A binding site built mostly from helices poses an awkward chemical problem. Its leucines and methionine offer greasy surface to bury, but they lie among serine, threonine, asparagine and glutamine, whose polar groups need new partners once water is pushed aside. That is the task set by this STAS domain-containing protein from Streptomyces, and the binder facing it is a nanobody.

Target sequence: MSLPASAGSTTDVGRLPFSGELDMDSVPGVSARAAELRANGATCLVLDVRHITFADSTAVNLLLQLRQDGPLTLRGPLPEQLFRLLELTGTLPMFEIDETGSTDAA

Starting nanobody: QVQLVESGGGLVQPGGRLRLSCAASGFTLSIVKMQWYRQSPGTERELVAAIFPEVGITDYGDSVKGRFTISRDNAKTTVYLEMNSLKPEDTATYYCSAIDIDGEYWGRGTQVTVSS

A model of the two together, with the target as the first chain:
Amino acid sequence: MSLPASAGSTTDVGRLPFSGELDMDSVPGVSARAAELRANGATCLVLDVRHITFADSTAVNLLLQLRQDGPLTLRGPLPEQLFRLLELTGTLPMFEIDETGSTDAA
Amino acid sequence: QVQLVESGGGLVQPGGRLRLSCAASGFTLSIVKMQWYRQSPGTERELVAAIFPEVGITDYGDSVKGRFTISRDNAKTTVYLEMNSLKPEDTATYYCSAIDIDGEYWGRGTQVTVSS
């Protein structure tokens, strides 16, 4: 049996489940949890966006800030309303999107 | 009623500077992105600069990088375009646009003319 540090590197992923409306009421909690995960050693965040029922400008701002802060993957597929908002704002290409769940096991 | 009002255009000599302003009013939804586009006769509108006002992330067209700066006021409802080292090819009508979750809105434009 070996104790190499590399065996633990796949646990560096911080996961952010979410459901419901991503707006001014919910964004602060998500932001705080993301910061906590990164402070505790997460080197990449995976935000599960599949169950977002509504997103507004605050949501877009959160996603942009999280991407600017460090590596971020959106576990898709994106709900239709969120997809259209990211298209409209030209931000869709700025995000790595995992449509197939390849990051679920990491 | 949504309104975008551009101002600050005018005639300036090459090498000069101008500051454009775009004041947004009447938005009931928060603005996600504000942009400056420009258009010369016979051409399509060209992106000049963009800002996401809440986060401060900016982007610039290649032809203006290093010469133009987009910024916003404290209330984040007015954006500015500082234009330095102006060239004749910067001559155009400059349009402000704003994007919220429902769509994209445009101002009427302000003329910038760079000539000796």
């Amino acid at each position: 049996m070996s104790l190499p540090a590399s065996a633990g590197s796949t646990t560096d992923v911080g996961r952010l489940p979410f459901s419901g409306e991503l707006d001014m009421d919910s964004v602060p909690g998500v932001s705080a949890r993301a910061a906590e995960l990164r402070a505790n050693g997460a080197t990449c965040l995976v935000l599960d966006v599949r169950h977002i029922t509504f997103a507004d400008s605050t949501a877009v701002n959160l996603l942009l800030q999280l991407r600017q802060d460090g590596p971020l993957t959106l576990r898709g597929p994106l709900p239709e309303q969120l997809f259209r908002l990211l298209e409209l704002t030209g931000t869709l290409p700025m995000f790595e999107i995992d449509e197939t769940g390849s990051t679920d096991a990491a | 009623q949504v309104q975008l009002v551009e101002s600050g255009g005018g005639l300036v000599q090459p090498g000069g500077r101008l500051r454009l302003s775009c004041a947004a009013s009447g938005f009931t939804l928060s603005i996600v992105k504000m942009q400056w586009y420009r258009q010369s006769p016979g051409t399509e509108r060209e992106l000049v600069a963009a800002i996401f006002p809440e986060v401060g992330i900016t982007d610039y067209g290649d032809s203006v990088k290093g010469r133009f700066t987009i910024s916003r006021d404290n209330a984040k409802t007015t954006v500015y375009l500082e234009m330095n080292s102006l060239k004749p090819e910067d001559t155009a009508t400059y349009y402000c646009s704003a994007i919220d979750i429902d769509g994209e809105y445009w101002g009427r434009g302000t003329q910038v003319t760079v000539s000796s």

All structures and binding effects here come from computation, and none from experiment. Numbering is sequential along each chain, with no antibody scheme applied. Every swap is in one of the nanobody's binding loops, CDR1, CDR2 or CDR3, and each round is compared with the parent, the best design so far.

Problem: What happens when V32A in CDR1 is paired with I57L in CDR2?

Solution: The design is far less likely to bind, by the model. In the parent, V32 rests against target S57, V60 and T89, and I57 against target L64 and Q68. The variant has no reliable pose. Alanine may leave a gap and leucine may branch in an awkward place, but the two effects cannot be separated.

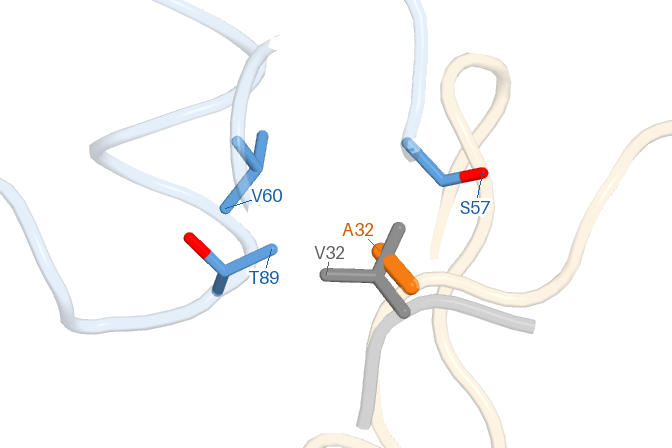
V32A beside target S57, V60 and T89, with the old side chain gray, the new one orange and the target's residues blue. Throughout, dashed lines are the polar contacts of just the one model drawn; only those that persist from model to model count as bonds in the text.

Problem: How do two larger side chains fare, V32L in CDR1 and V55Y in CDR2?

Solution: Predicted binding falls steeply. The parent's V55 lies against target N61 and L64, and with both valines enlarged the model cannot place the nanobody with confidence. Crowding against the helix is a plausible cause.

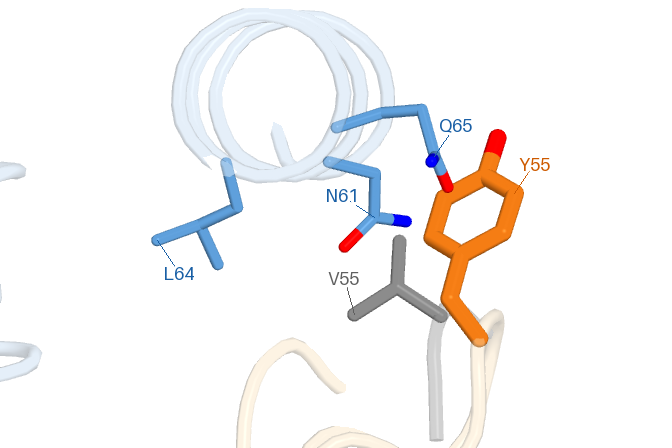
V55Y near target N61, L64 and Q65, with the variant laid onto the parent's pose.

Problem: What comes of K33R in CDR1 with F52Y in CDR2?

Solution: The pair is predicted to bind more tightly and becomes the parent. Y52 keeps the phenylalanine's contacts with target L64 and T91, adds M94, and hydrogen bonds to the backbone of target T89 and G90. K33 had its own bond to that T89 backbone, whereas R33 only grazes the area. The tyrosine hydroxyl seems to take over the polar job, though neither swap is tested alone.

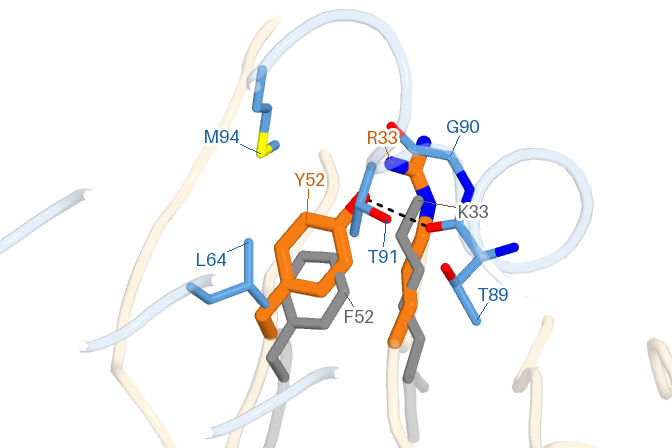
F52Y and K33R with target L64, T89, G90, T91 and M94.

Problem: In CDR3, what is the effect of I99Y and D102M?

Solution: They are expected to hurt badly. I99 sits against target L88 and T89, while D102 only brushes L88. No dependable complex emerges, so it is only an inference that a tyrosine ring fits poorly in the isoleucine's place.

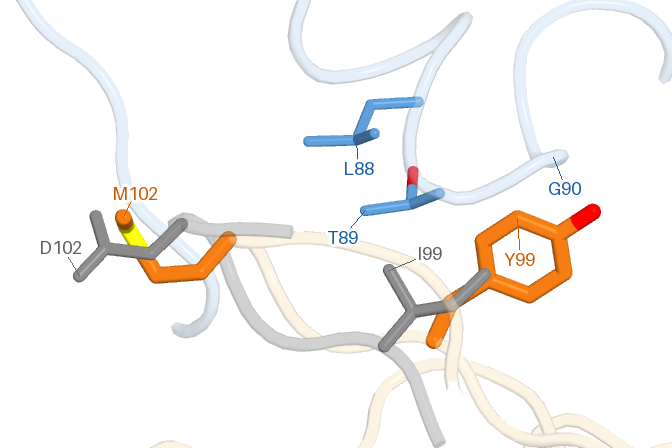
I99Y and D102M near target L88, T89 and G90.

Problem: How does the nanobody respond to Y52N in CDR2 and I101P in CDR3?

Solution: It is predicted to bind much more weakly, and no convincing pose is found. Asparagine can hydrogen bond but lacks the ring that covers target L64, T91 and M94. Proline may also distort the loop where I101 meets target D56, S57 and L85.

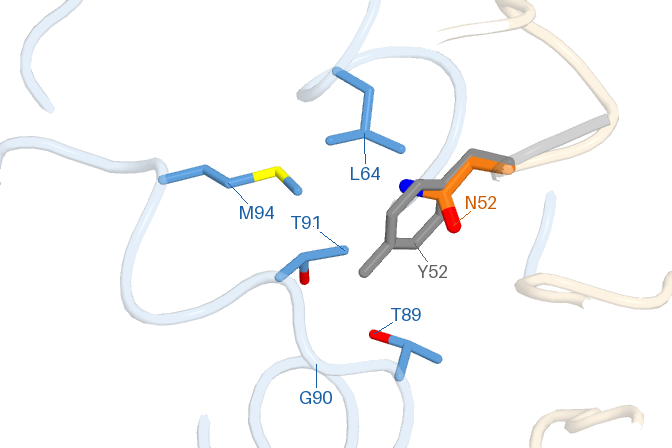
Y52N by target L64, T89, G90, T91 and M94, with the variant laid onto the parent's pose.

Problem: What if both CDR3 isoleucines change, through I99R and I101L?

Solution: The swaps are predicted to diminish binding sharply. Arginine brings a long, charged side chain to the spot beside target L88 and T89, which looks more disruptive than reshaping the hydrocarbon that touches target D56, S57 and L85. With the pose uncertain, that remains a guess.

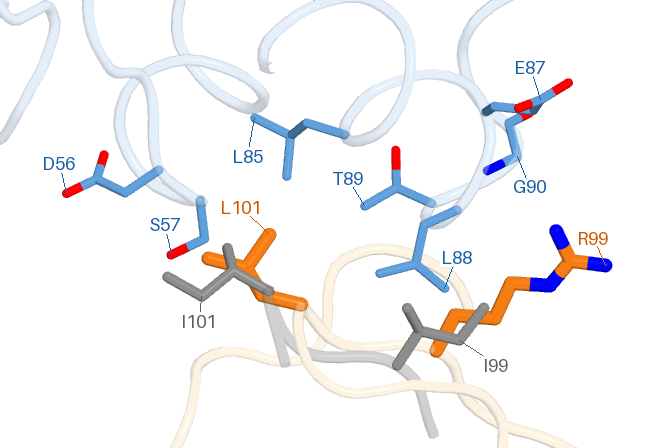
I101L and I99R near target D56, S57, L85, L88 and T89.

Problem: What do two serines do, R33S in CDR1 and G103S in CDR3?

Solution: By the model, binding becomes far less likely. R33 only skims target T89 and G90, and G103 skims target L88, so the contacts do not explain why the variant finds no settled pose. These residues may help shape the loops.

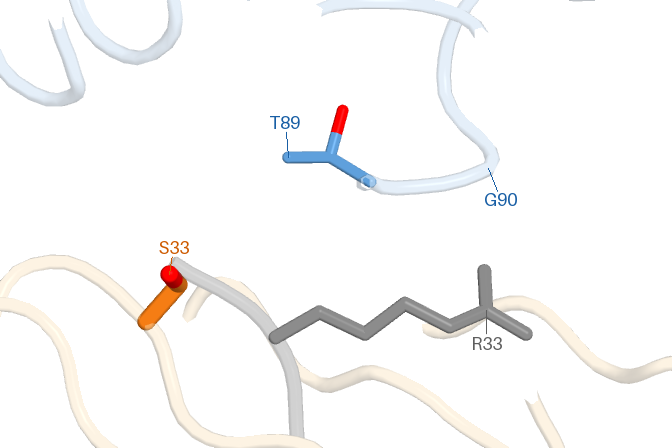
R33S next to target T89 and G90.

Problem: Where does V32L in CDR1 lead when combined with I57T in CDR2?

Solution: It leads to much weaker predicted binding and no trustworthy pose. Threonine offers less hydrocarbon than isoleucine to target L64 and Q68. Leucine at 32 has now fared poorly with two different partners, hinting that the space among target S57, V60 and T89 is sized for valine.

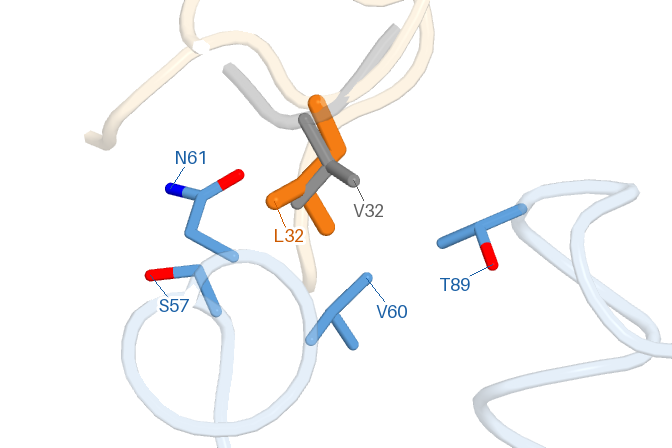
V32L among target S57, V60, N61 and T89.

Problem: What follows from two phenylalanines, L29F in CDR1 and Y52F in CDR2?

Solution: A large loss of binding is expected, and the model offers no firm placement. L29 has no lasting contact with the target, but Y52F removes the hydroxyl that bonds to the backbone of target T89 and G90. The starting design docks with F52, though it also has K33 bonding to T89. This variant has neither donor, which may matter, as may the new ring at 29.

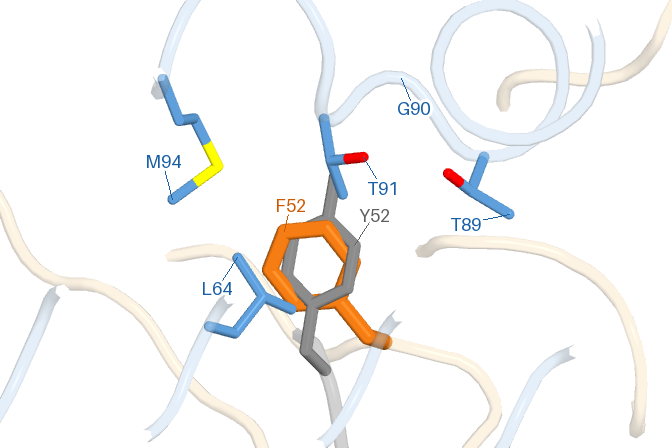
Y52F with target L64, T89, G90, T91 and M94.

Problem: How does CDR3 take to I101S and G103K?

Solution: Together they are predicted to boost binding, and this design is the new parent. S101 gives up the isoleucine's contact with target L85, stays against D56 and S57, and hydrogen bonds to the S57 backbone. K103, like the glycine, hardly reaches target L88.

Elsewhere, the backbone of binder S30 gains a bond to target S57. Binder V55 gains contact with target Q65 and a backbone bond to Q68, while binder I57 slips away from target L64 and Q68. A small polar residue at 101 may let the whole nanobody settle differently.

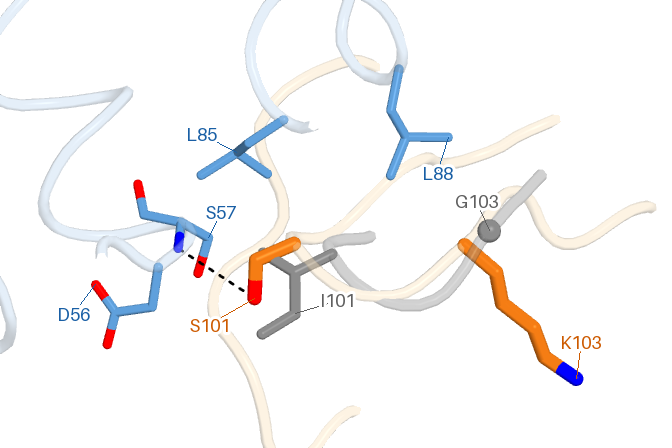
I101S and G103K near target D56, S57, L85 and L88.

Problem: What is the result of I57M in CDR2 and S101A in CDR3?

Solution: This variant is predicted to bind more weakly. M57 leans on target M94, which the isoleucine only grazed. A101 still touches target D56 and S57 and bonds to S57 through its backbone, but the serine's side-chain bond is gone. Losing that hydroxyl may outweigh the added greasy contact.

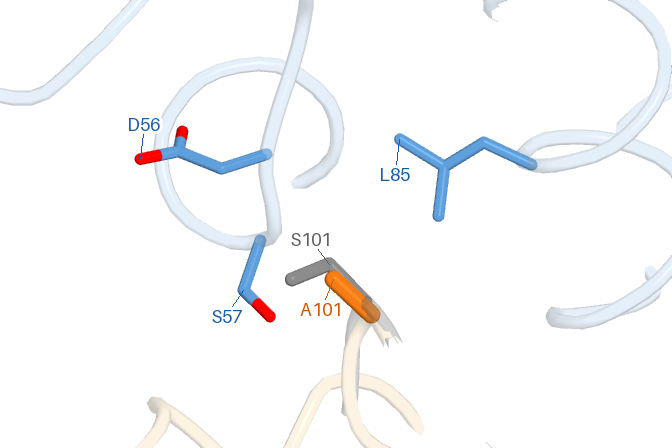
S101A beside target D56, S57 and L85.

Problem: What about L29Y in CDR1 with K103G in CDR3?

Solution: These swaps are expected to help, and both carry forward into the parent. L29 only brushed target S57, whereas Y29 lies against target D56. Position 103 stays at the fringe of target L88, so the lysine seems dispensable. Binder S101 also trades simple packing on target S57 for further hydrogen bonds to it. The tyrosine may steady this corner, though the credit belongs to the pair.

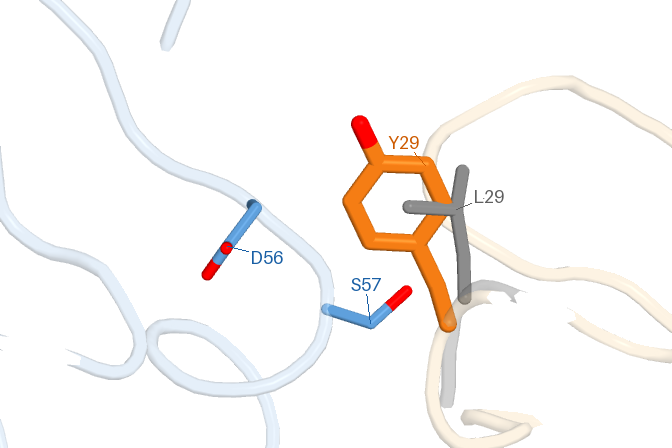
L29Y next to target D56 and S57.

Problem: How do two tryptophans perform, Y52W in CDR2 and I99W in CDR3?

Solution: The model makes this design much less likely to bind. W52 still covers target L64, T91 and M94 and bonds to the T89 backbone, but only packs against G90, without the bond. W99 touches target L88 and T89 as before. Binder V55 loses target Q65 and binder S101 loses its backbone bond to target S57, suggesting that the extra bulk nudges other contacts out of line.

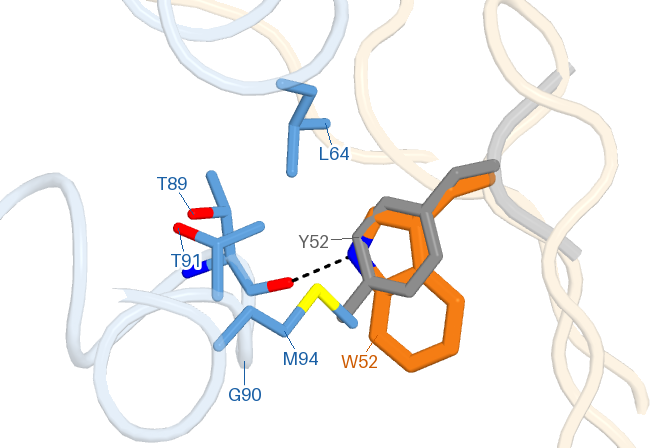
Y52W among target L64, T89, G90, T91 and M94.

Problem: What happens with the smaller side chains of S30A in CDR1 and Y52S in CDR2?

Solution: Predicted binding drops a long way. A30 keeps the backbone bond to target S57 but loses the serine's bond to target N61. S52 scarcely reaches target L64 and forfeits the tyrosine's other contacts, so a hydroxyl apparently needs the ring to deliver it. Backbone bonds from binder V55 to target Q68 and binder S101 to target S57 also disappear.

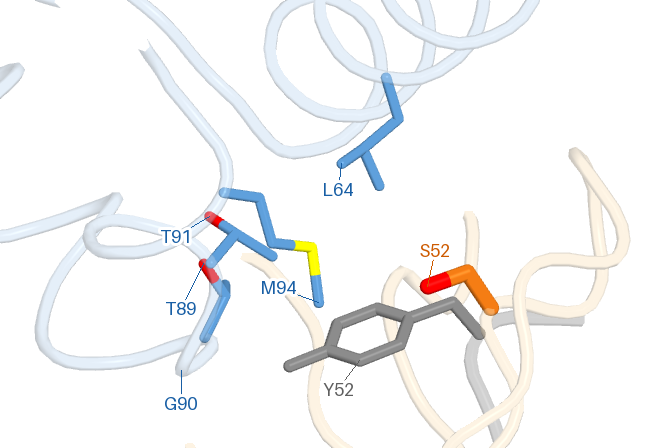
Y52S with target L64, T89, G90, T91 and M94.

Problem: What do V32Y in CDR1 and G103W in CDR3 bring?

Solution: They are predicted to diminish binding greatly, leaving no credible pose. Tyrosine probably overfills the valine's place among target S57, V60 and T89. Tryptophan replaces a glycine at the edge of target L88 and could strain the loop.

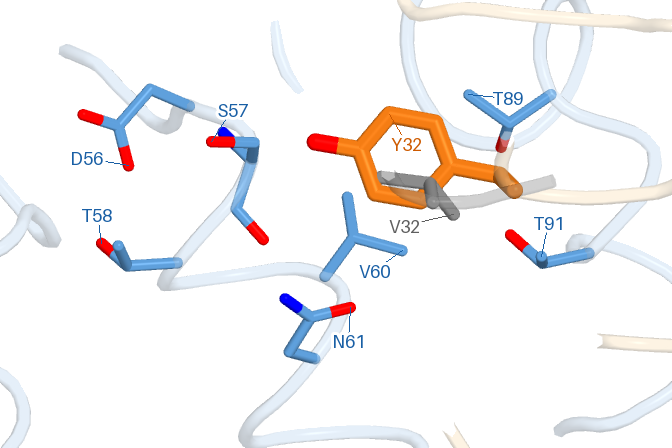
V32Y near target S57, V60, N61 and T89.

Problem: How do two amides fare, R33Q in CDR1 and S101N in CDR3?

Solution: The nanobody is far less likely to bind, by the model. R33 had grazed target T89 and S101 had engaged target D56 and S57, but neither replacement holds a steady contact. The pose shifts, and binder Y52 loses its bond to the target T89 backbone. Polarity alone seems insufficient at 101.

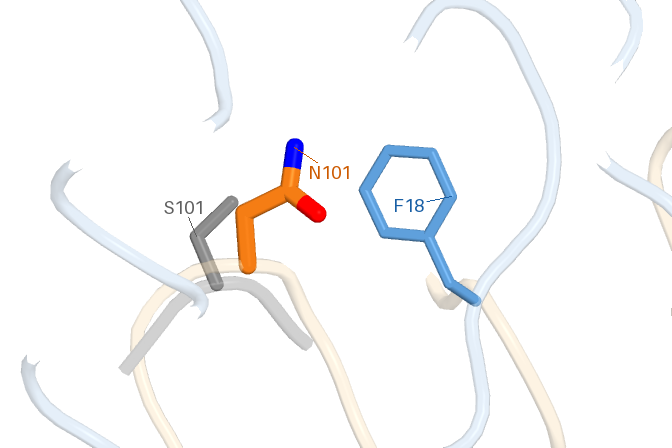
S101N with target F18, the parent laid onto the new pose.

Problem: What is the effect of S30P in CDR1 and E54D in CDR2?

Solution: Predicted binding is essentially unchanged, and the parent stays. P30 loses the serine's bond to target N61, but keeps the backbone bond to target S57 and adds packing there, perhaps an even trade. The shorter D54 still rests on target N61.

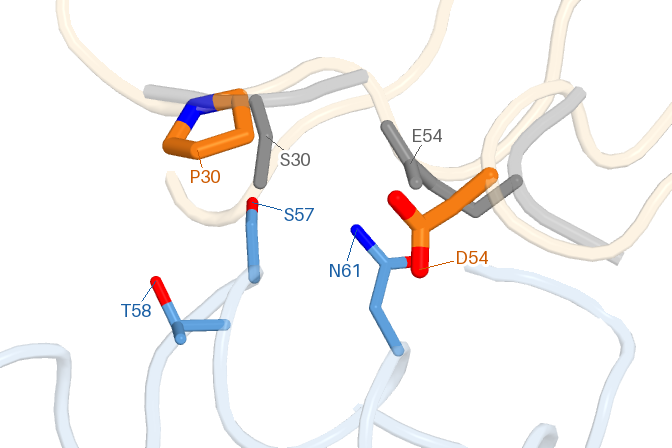
S30P and E54D near target S57, T58 and N61.

Problem: Within CDR2, what comes of Y52R and E54L?

Solution: The pair is expected to hurt severely, and the model cannot settle on a complex. Arginine can donate hydrogen bonds, but its charge probably suits target L64 and M94 less well than an aromatic ring does. Leucine also removes the acid beside target N61.

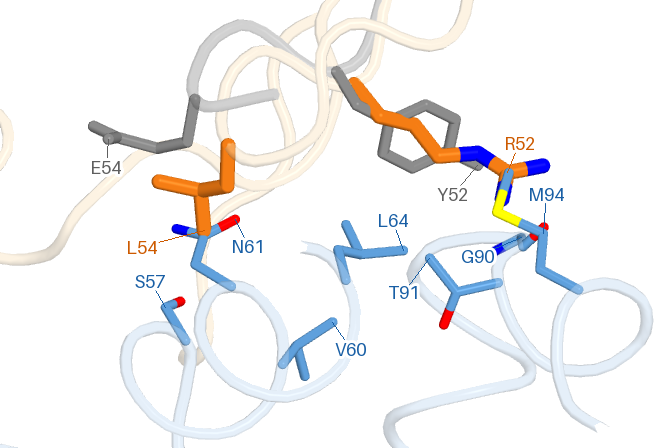
Y52R and E54L near target N61, L64, T91 and M94, with the variant laid onto the parent's pose.

Problem: What happens when E54D in CDR2 accompanies S101M in CDR3?

Solution: Weaker binding is predicted. D54 again keeps the contact with target N61. M101 touches target F54 and D56 and retains the backbone bond to S57, but cannot make the serine's side-chain bonds. Since E54D appeared in an earlier neutral pair, methionine is the likelier cause.

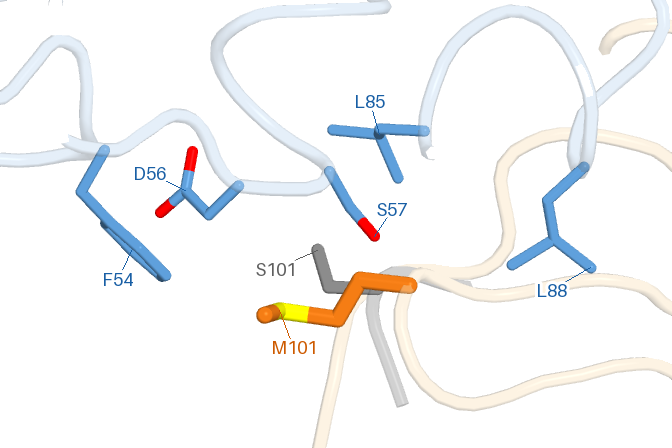
S101M among target F54, D56, S57, L85 and L88.

The best design overall comes from round 12 and differs from the start by L29Y, K33R, F52Y and I101S. It is predicted to bind far more tightly than the starting nanobody, with a confidently modelled interface.

Final nanobody: QVQLVESGGGLVQPGGRLRLSCAASGFTYSIVRMQWYRQSPGTERELVAAIYPEVGITDYGDSVKGRFTISRDNAKTTVYLEMNSLKPEDTATYYCSAIDSDGEYWGRGTQVTVSS

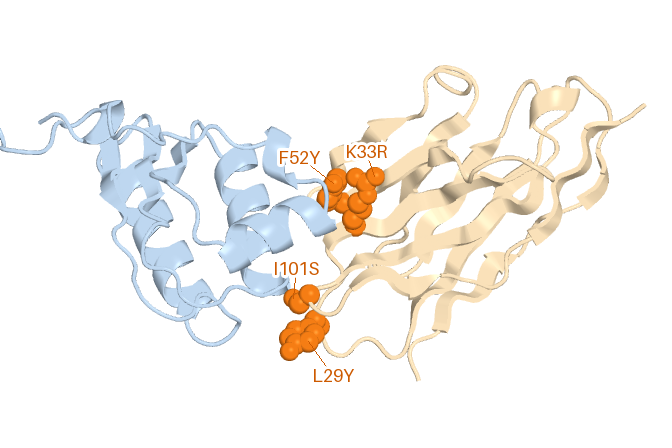
The whole final complex, with the target pale blue, the binder pale orange and the side chains that differ from the start as orange spheres.

For this target, the predictions favor compact hydrophobic contacts held between two polar anchors. One anchor is tyrosine at binder position 52, with its ring on target L64, T91 and M94 and its hydroxyl at the backbone of T89 and G90. The other is serine at 101, hydrogen bonded to target S57 and accompanied by Y29 on target D56 and the backbone of binder residue 30. The model also favors keeping binder V32 against target S57, V60 and T89, binder V55 against target L64, Q65 and Q68, and binder I99 against target L88 and T89. An acid at 54 sits comfortably by target N61, and position 30 appears to accept serine or proline.

The predictions argue against resizing V32, putting bulky or charged residues at 99, replacing Y52, giving up the small hydroxyl at 101, or shortening R33 despite its slight contact. Because every swap comes paired with another, these preferences are inferred from the pattern across rounds.